The target is the tRNA threonylcarbamoyladenosine biosynthesis protein TsaE from Flavobacteriales.

Target sequence: MIIEIENESALKQAAEKLISTYGLGVYAFKGDMGAGKTTFIRNILHYIGISDFEGSPTFAIIQCYGGTNLIYHLDCYRIENQAEGFDIGLFELFTDSAYFFIEWPEKIESFLPTNVIWVYIRKEENSEKRIIEITHDNQP

Starting minibinder sequence: STPEEDDTMIAAFNVMKALAANGEPVNEATVVRGLLRVPGVTQAIIDKMRPRIRELLRRFLRVLAKQ

Structure prediction before any mutation:
């Protein structure tokens, strides 16, 4: 699925489409710094009922939000070695029935479960336009 | 921990996942056997890391039992 984003209204509609299509699960966000990953996650969180977005948890790595469902926002930017994932309990965490929104998922690749929803975000040159490409690993 | 230790723990985790996915027994002996086939992993580093591998194995088996 490919979505063109020209403005904030389109970003909100993309967030609604993404969550309505896939529901609870692990969403892995790829894109360069400044591509719009955190802004898109903020819009997703607003759609699913979180009005007090706390930004990317770059230092804490994991931010949890309550509500109807458990929601985890992970920012793996500062992880230097994948083995750090053992100390923070990542493979146990991914067994929860919840939303997981992961920035810099390549930093924890060994810990990712099956059936990850991959969200690729890029900015077009000389434009504020974004392209969001979504792929889903449907492995039994 | 050192890069070698970190790599060994990741390799052990990957061996555990592969054994489970193939329906093979997941225990200390099978994990060690799998680790010895990983390039760069030696008996010496396995022996050094064995307490941590056992702890990871216990955590891994607990997760499997919940599924």
């Amino acid at each position: 699925m490919i979505i063109e984003i020209e403005n904030e209204s389109a970003l909100k509609q993309a967030a609604e489409k993404l969550i309505s299509t896939y529901g609870l699960g692990v969403y892995a966000f790829k894109g360069d710094m400044g591509a719009g990953k955190t802004t898109f996650i903020r819009n997703i969180l607003h759609y699913i009922g979180i009005s007090d977005f706390e930004g990317s948890p770059t230092f804490a790595i994991i931010q949890c939000y309550g509500g109807t469902n458990l929601i985890y926002h992970l920012d793996c930017y500062r992880i230097e070695n994948q083995a750090e994932g053992f100390d923070i309990g990542l493979f146990e965490l991914f067994t929860d029935s919840a939303y997981f929104f992961i920035e810099w998922p390549e930093k924890i690749e060994s810990f990712l479960p099956t059936n990850v929803i991959w969200v690729y975000i890029r900015k077009e040159e000389n434009s504020e336009k974004r392209i969001i490409e979504i792929t889903h690993d449907n492995q039994p | 921990s050192t890069p070698e230790e970190d790599d060994t723990m990741i390799a052990a985790f990957n061996v555990m996942k592969a054994l489970a996915a193939n329906g093979e027994p997941v225990n200390e002996a099978t994990v060690v056997r799998g680790l010895l086939r990983v390039p760069g992993v030696t008996q010496a580093i396995i022996d050094k890391m064995r307490p941590r591998i056992r702890e990871l194995l216990r955590r891994f088996l607990r997760v499997l039992a919940k599924q």

All structures and binding outcomes described here are computed predictions, not measurements.

## Variant 1: F13L

Binder Phe13, in helix 1, rests against target Phe86, Phe91 and Phe111. The variant carrying F13L is predicted to bind far less well than the starting design, which remains the current lead. No reliable bound arrangement emerges for it. Leucine is hydrophobic but smaller and not aromatic, so it probably fits poorly among the target's rings.

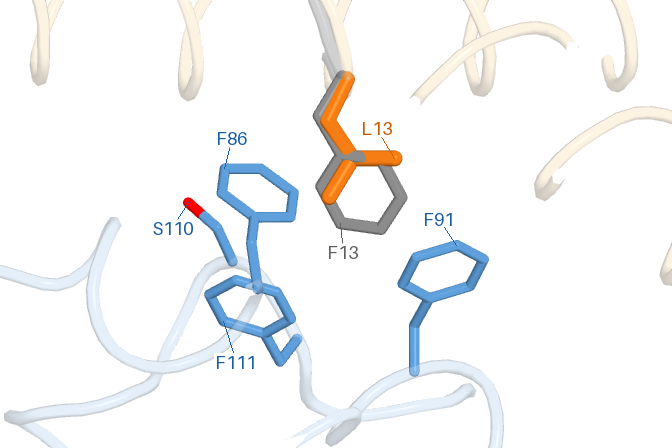
F13L laid onto the earlier design's pose near target Phe86, Phe91, Ser110 and Phe111, with the old side chain gray, the new one orange and target residues blue. The close-ups each come from a single predicted structure, whose polar contacts are dashed; the text follows the consensus of the predictions, so the two can differ.

## Variant 2: P3K

Binder Pro3, at the start of helix 1, has no persistent contact with the target. In predicted binding, P3K against the current lead is roughly a tie, and the substitution is not kept. Lys3 also stays clear of the target, which may explain why the added charge matters so little.

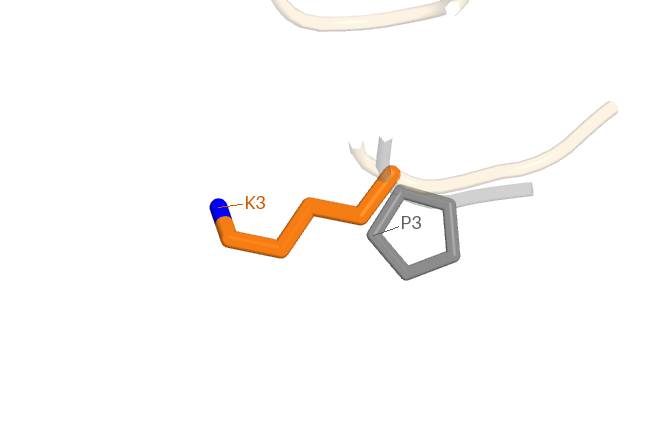
P3K, with no target residue close enough to draw.

## Variant 3: P25D

Binder Pro25 lies in a loop and does not engage the target. With P25D, predicted affinity rises greatly, and this variant becomes the current lead. Asp25 forms no lasting contact either, so direct interactions do not explain the gain. An effect on loop conformation or overall charge is possible.

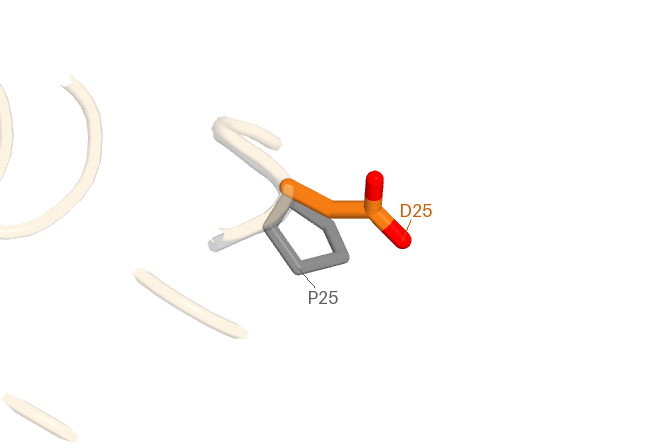
P25D, with no target residue within drawing range.

## Variant 4: F13P

F13P replaces the binder ring that meets target Phe86, Phe91 and Phe111. The substitution severely compromises predicted affinity relative to the current lead, now the P25D design. The variant cannot be placed on the target with confidence. Proline removes the aromatic surface and lacks the backbone NH needed for helical hydrogen bonding, so it may also distort helix 1.

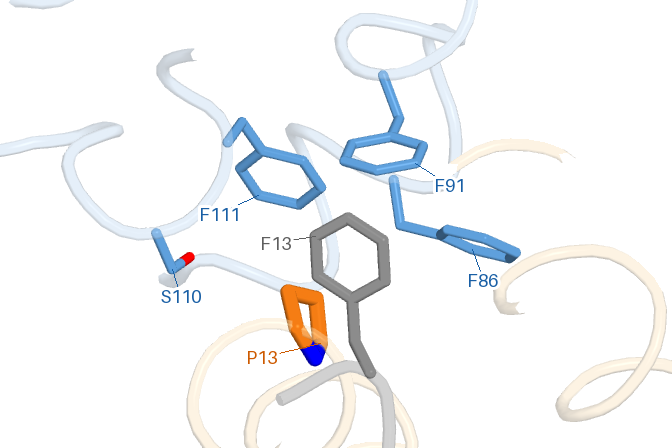
F13P near target Phe86, Phe91, Ser110 and Phe111.

## Variant 5: F13Q

F13Q puts a polar amide in place of binder Phe13, the partner of target Phe86, Phe91 and Phe111. By prediction, the variant may well bind far less avidly than the current lead. Its binding mode is uncertain. Glutamine suits a helix, so the likelier problem is the loss of the ring, compounded by placing a polar group against a nonpolar patch.

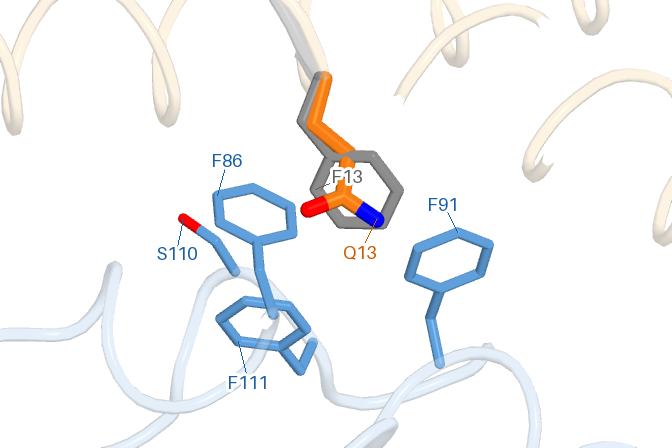
F13Q laid onto the earlier design's pose beside target Phe86, Phe91, Ser110 and Phe111.

## Variant 6: D6L

In the current lead, binder Asp6 in helix 1 lies against target Asn81 and Ala83. The variant carrying D6L is predicted to underperform the lead by a wide margin, and it yields no dependable complex. A short polar side chain may suit the neighborhood of the Asn81 amide, where leucine offers nonpolar bulk and no side-chain hydrogen bonding.

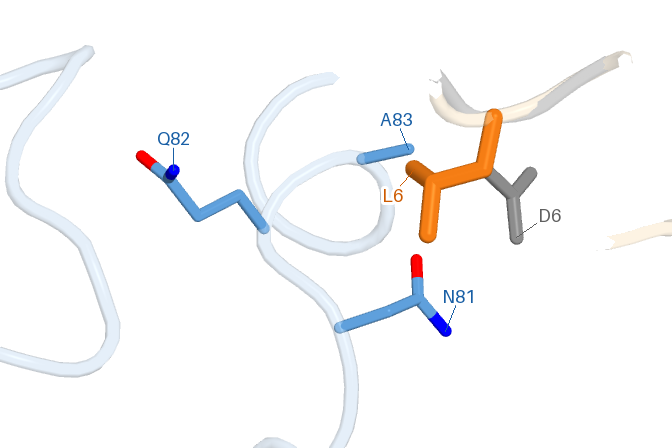
D6L laid onto the earlier design's pose near target Asn81, Gln82 and Ala83.

## Variant 7: D6K

D6K reverses the charge of binder Asp6, the residue adjoining target Asn81 and Ala83. The computed binding comparison gives a large advantage to the current lead. Again the position of the binder is unresolved. Since leucine and lysine both fare badly, charge reversal is unlikely to be the whole explanation, and the site may need the compact shape and carboxylate of aspartate.

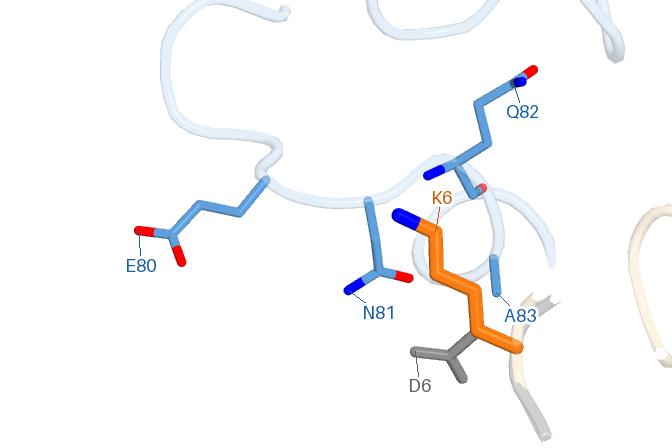
D6K laid onto the earlier design's pose near target Glu80, Asn81, Gln82 and Ala83.

## Variant 8: K17L

Binder Lys17, in helix 1, donates a hydrogen bond to the backbone of target Ser110. With K17L, predicted affinity falls far below that of the current lead, and no trustworthy docking is obtained. Leucine has neither the reach nor the amino group of lysine, suggesting that this bond helps hold helix 1 in position.

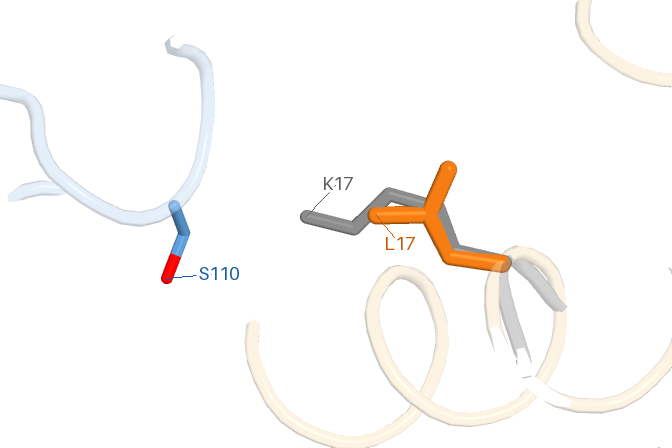
K17L laid onto the earlier design's pose beside target Ser110.

## Variant 9: I10V

Binder Ile10, in helix 1, touches target Gln82, Ala83, Phe86, Ser110 and Phe111. The I10V substitution sharply weakens predicted affinity compared with the current lead. Val10 retains Gln82 and Ala83 but no longer reaches Phe86, Ser110 or Phe111. Although valine is only one carbon smaller, that carbon appears necessary to bridge the two target helices that carry these residues.

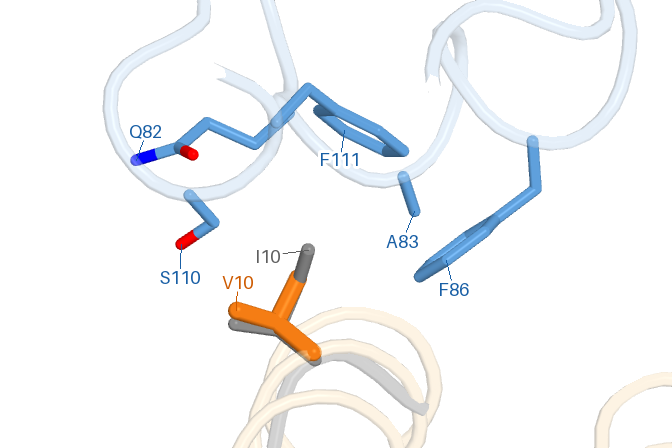
I10V among target Gln82, Ala83, Phe86, Ser110 and Phe111.

## Variant 10: M9I

Binder Met9, in helix 1, leans on target Phe86. With M9I, the binder is expected to hold the target much less avidly than the current lead does. No well-defined complex is predicted. The flexible, unbranched methionine can probably settle along the ring in a way that the shorter, β-branched isoleucine cannot, despite their shared hydrophobicity.

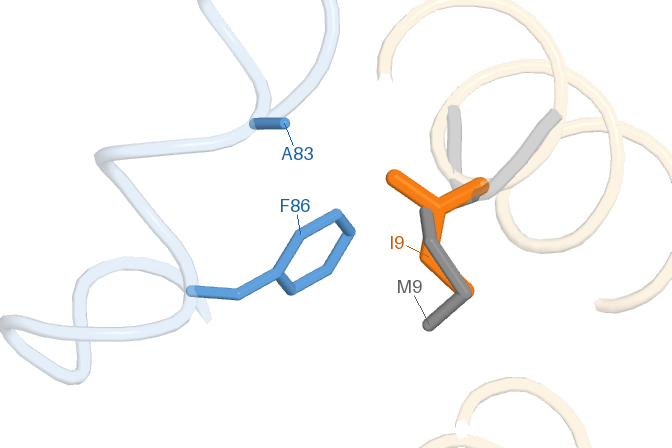
M9I near target Ala83 and Phe86.

## Variant 11: K66Q

Binder Lys66, near the end of helix 3, has no stable target contact in the current lead. The variant carrying K66Q is predicted to underperform the lead. Gln66 gains no contact, while binder Leu56 and Arg59 both lose touch with target Phe91. The substitution may therefore alter how helix 3 sits, although the cause is unclear.

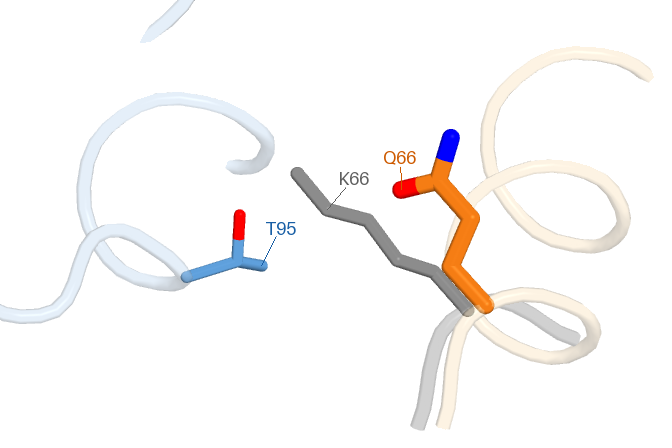
K66Q near target Thr95.

## Variant 12: N14W

Binder Asn14, in helix 1, only grazes target Ser110. For N14W against the current lead, the advantage in predicted binding goes to the lead. Trp14 nevertheless lies against Ser110 and hydrogen-bonds to it. These added contacts do not account for the decline; one possibility is that the bulky indole is awkward to accommodate beside a small polar residue.

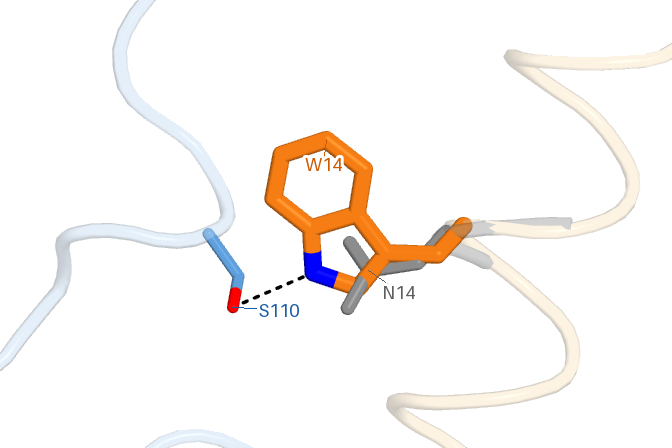
N14W beside target Ser110.

## Variant 13: E4R

Binder Glu4, early in helix 1, has no regular partner on the target. With E4R, predicted affinity is lower than that of the current lead. Arg4 finds no partner either, leaving the result unexplained by contacts. Acidic residues generally stabilize the N-terminal end of a helix, and arginine may forfeit that benefit.

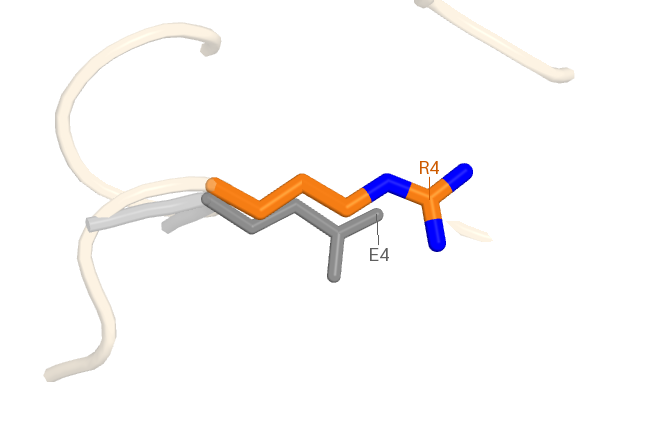
E4R, with no target residue near enough to show.

## Variant 14: L56A

Binder Leu56, in helix 3, contacts target Phe86 and Phe91. The L56A substitution heavily compromises predicted affinity relative to the current lead, and the variant has no convincing bound orientation. Alanine favors helices, so the probable cause is a gap left beside the target's rings when leucine is trimmed to a methyl group.

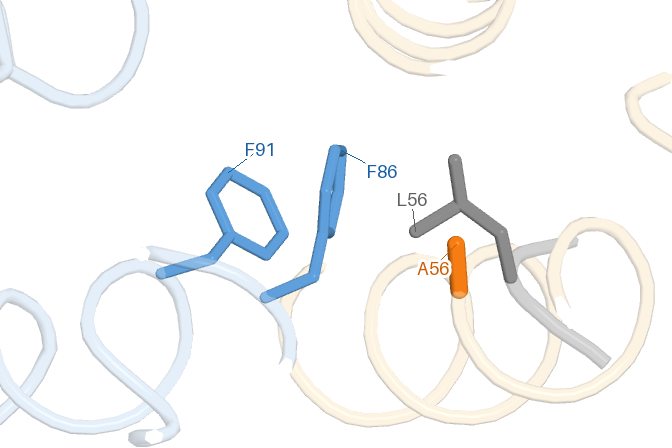
L56A near target Phe86 and Phe91.

## Variant 15: K66Y

K66Y places an aromatic ring at binder position 66 in helix 3, where lysine makes no consistent target contact. The variant is modelled to bind far less avidly than the current lead. Tyr66 forms no persistent contact, so the interface offers no direct explanation. Both glutamine and tyrosine remove a positive charge, which may help stabilize the C-terminal end of the helix or complement the acidic target.

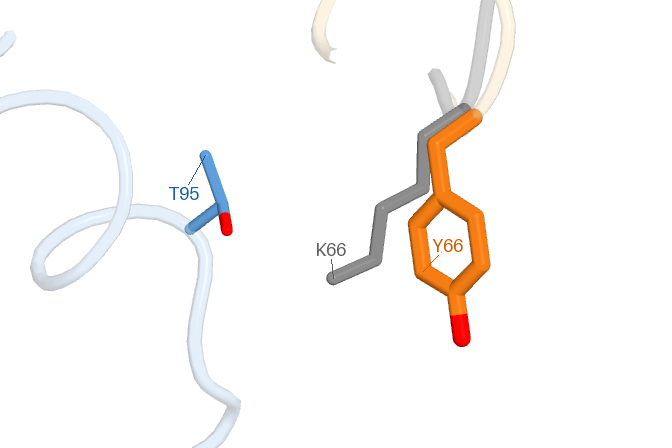
K66Y near target Thr95.

## Variant 16: F13M

F13M exchanges the ring of binder Phe13, which lies against target Phe86, Phe91 and Phe111, for a flexible hydrophobic chain. The variant is predicted to fall far short of the current lead in binding. Met13 reaches the same phenylalanines and also target Ser110, but binder Ile10 loses target Ala83, and binder Leu56 loses target Phe91. Together with the leucine, proline and glutamine results, this suggests that the site needs a broad, rigid ring, which may also keep neighboring contacts aligned.

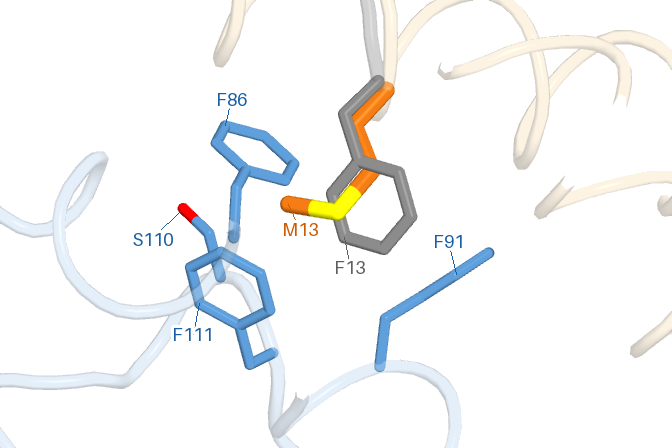
F13M among target Phe86, Phe91, Ser110 and Phe111.

## Variant 17: R58P

Binder Arg58, in helix 3, makes no sustained contact with the target. In predicted binding, R58P has the advantage over the current lead, and it is carried forward with P25D as the new lead. Pro58 does not engage the target either, so its contacts do not explain the improvement. Proline usually disrupts helices, but here a bend might position the adjacent binder residue, Arg59, more favorably.

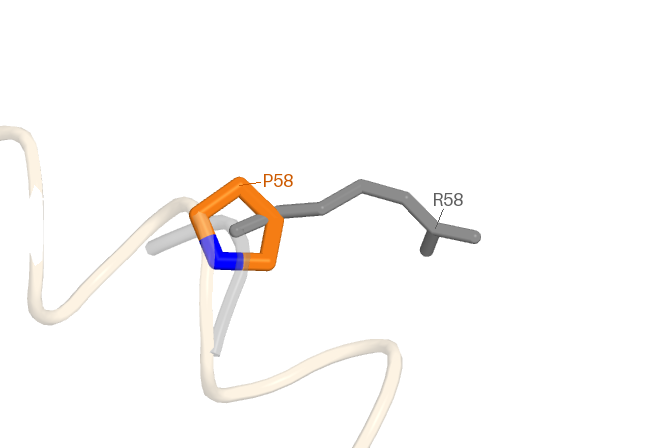
R58P, with no target residue close enough to appear.

## Variant 18: I10F

In the current lead, binder Ile10 touches target Gln82, Ala83, Phe86 and Phe111. With I10F, predicted affinity is greatly lowered. Phe10 keeps these partners and adds target Ser110, and binder Ser1 gains a hydrogen bond to target Asn81. However, binder Asp6 no longer rests against Asn81, and binder Phe13 loses Ser110 and Phe111. The larger ring probably crowds its neighbors out of place. Given the valine result, position 10 appears sensitive to size in both directions.

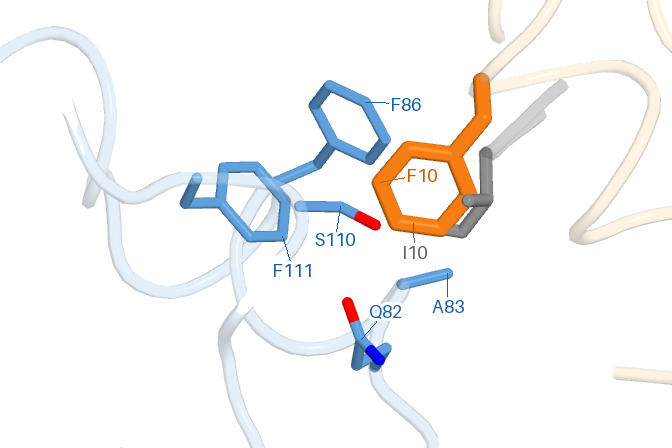
I10F among target Gln82, Ala83, Phe86, Ser110 and Phe111.

## Variant 19: R59V

Binder Arg59, in helix 3, hydrogen-bonds to the backbone of target Phe86, lies along target Phe91 and forms a salt bridge with target Glu92. The R59V substitution drastically reduces predicted affinity relative to the current lead. The prediction does not settle on a credible complex. Valine is short and uncharged and cannot reproduce either polar interaction, which probably deprives helix 3 of an anchor.

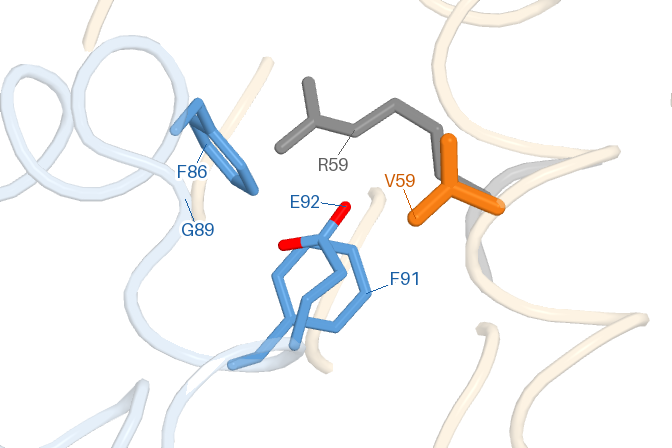
R59V laid onto the earlier design's pose near target Phe86, Gly89, Phe91 and Glu92.

## Final design and target preferences

The best design overall carries P25D and R58P. It is predicted to bind far better than the starting design, and its interface is modelled with confidence.

Final sequence: STPEEDDTMIAAFNVMKALAANGEDVNEATVVRGLLRVPGVTQAIIDKMRPRIRELLPRFLRVLAKQ

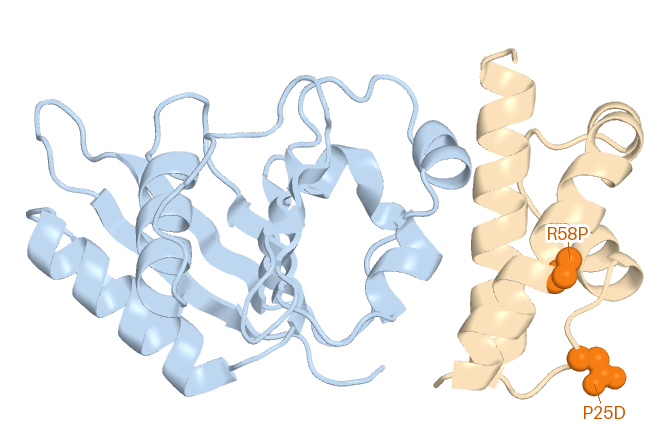
The final complex, with the target in pale blue, the binder in pale orange and the side chains that differ from the start as orange spheres.

The predictions favor a close hydrophobic fit to target Phe86, Phe91 and Phe111, supplied by binder helices 1 and 3. In the binder, the preferred side chains are an aromatic phenylalanine at position 13, a medium-sized isoleucine at 10, a flexible methionine at 9 and a leucine at 56. Binder Val63 extends the interface over target Phe91, Glu92 and Thr95, although its substitution is untested.

Around this patch, the predictions favor specific polar partners. Binder Asp6 hydrogen-bonds to target Asn81 in the final model, and binder Lys17 reaches the backbone of target Ser110. Binder Arg59 links the backbone of target Phe86 with the carboxylate of target Glu92. Lysine is also preferred at binder position 66, which touches target Thr95 in the final design.

The predictions argue against removing the ring at binder position 13, shrinking or enlarging Ile10, introducing β-branching at 9, truncating Leu56 or replacing the polar anchors. They also disfavor arginine at 4 and tryptophan at 14, and the N14W and I10F variants show that new contacts need not improve predicted binding. Both retained substitutions lie at positions without steady contacts of their own, so the favored approach is to preserve the contacting side chains and explore the surrounding scaffold one position at a time.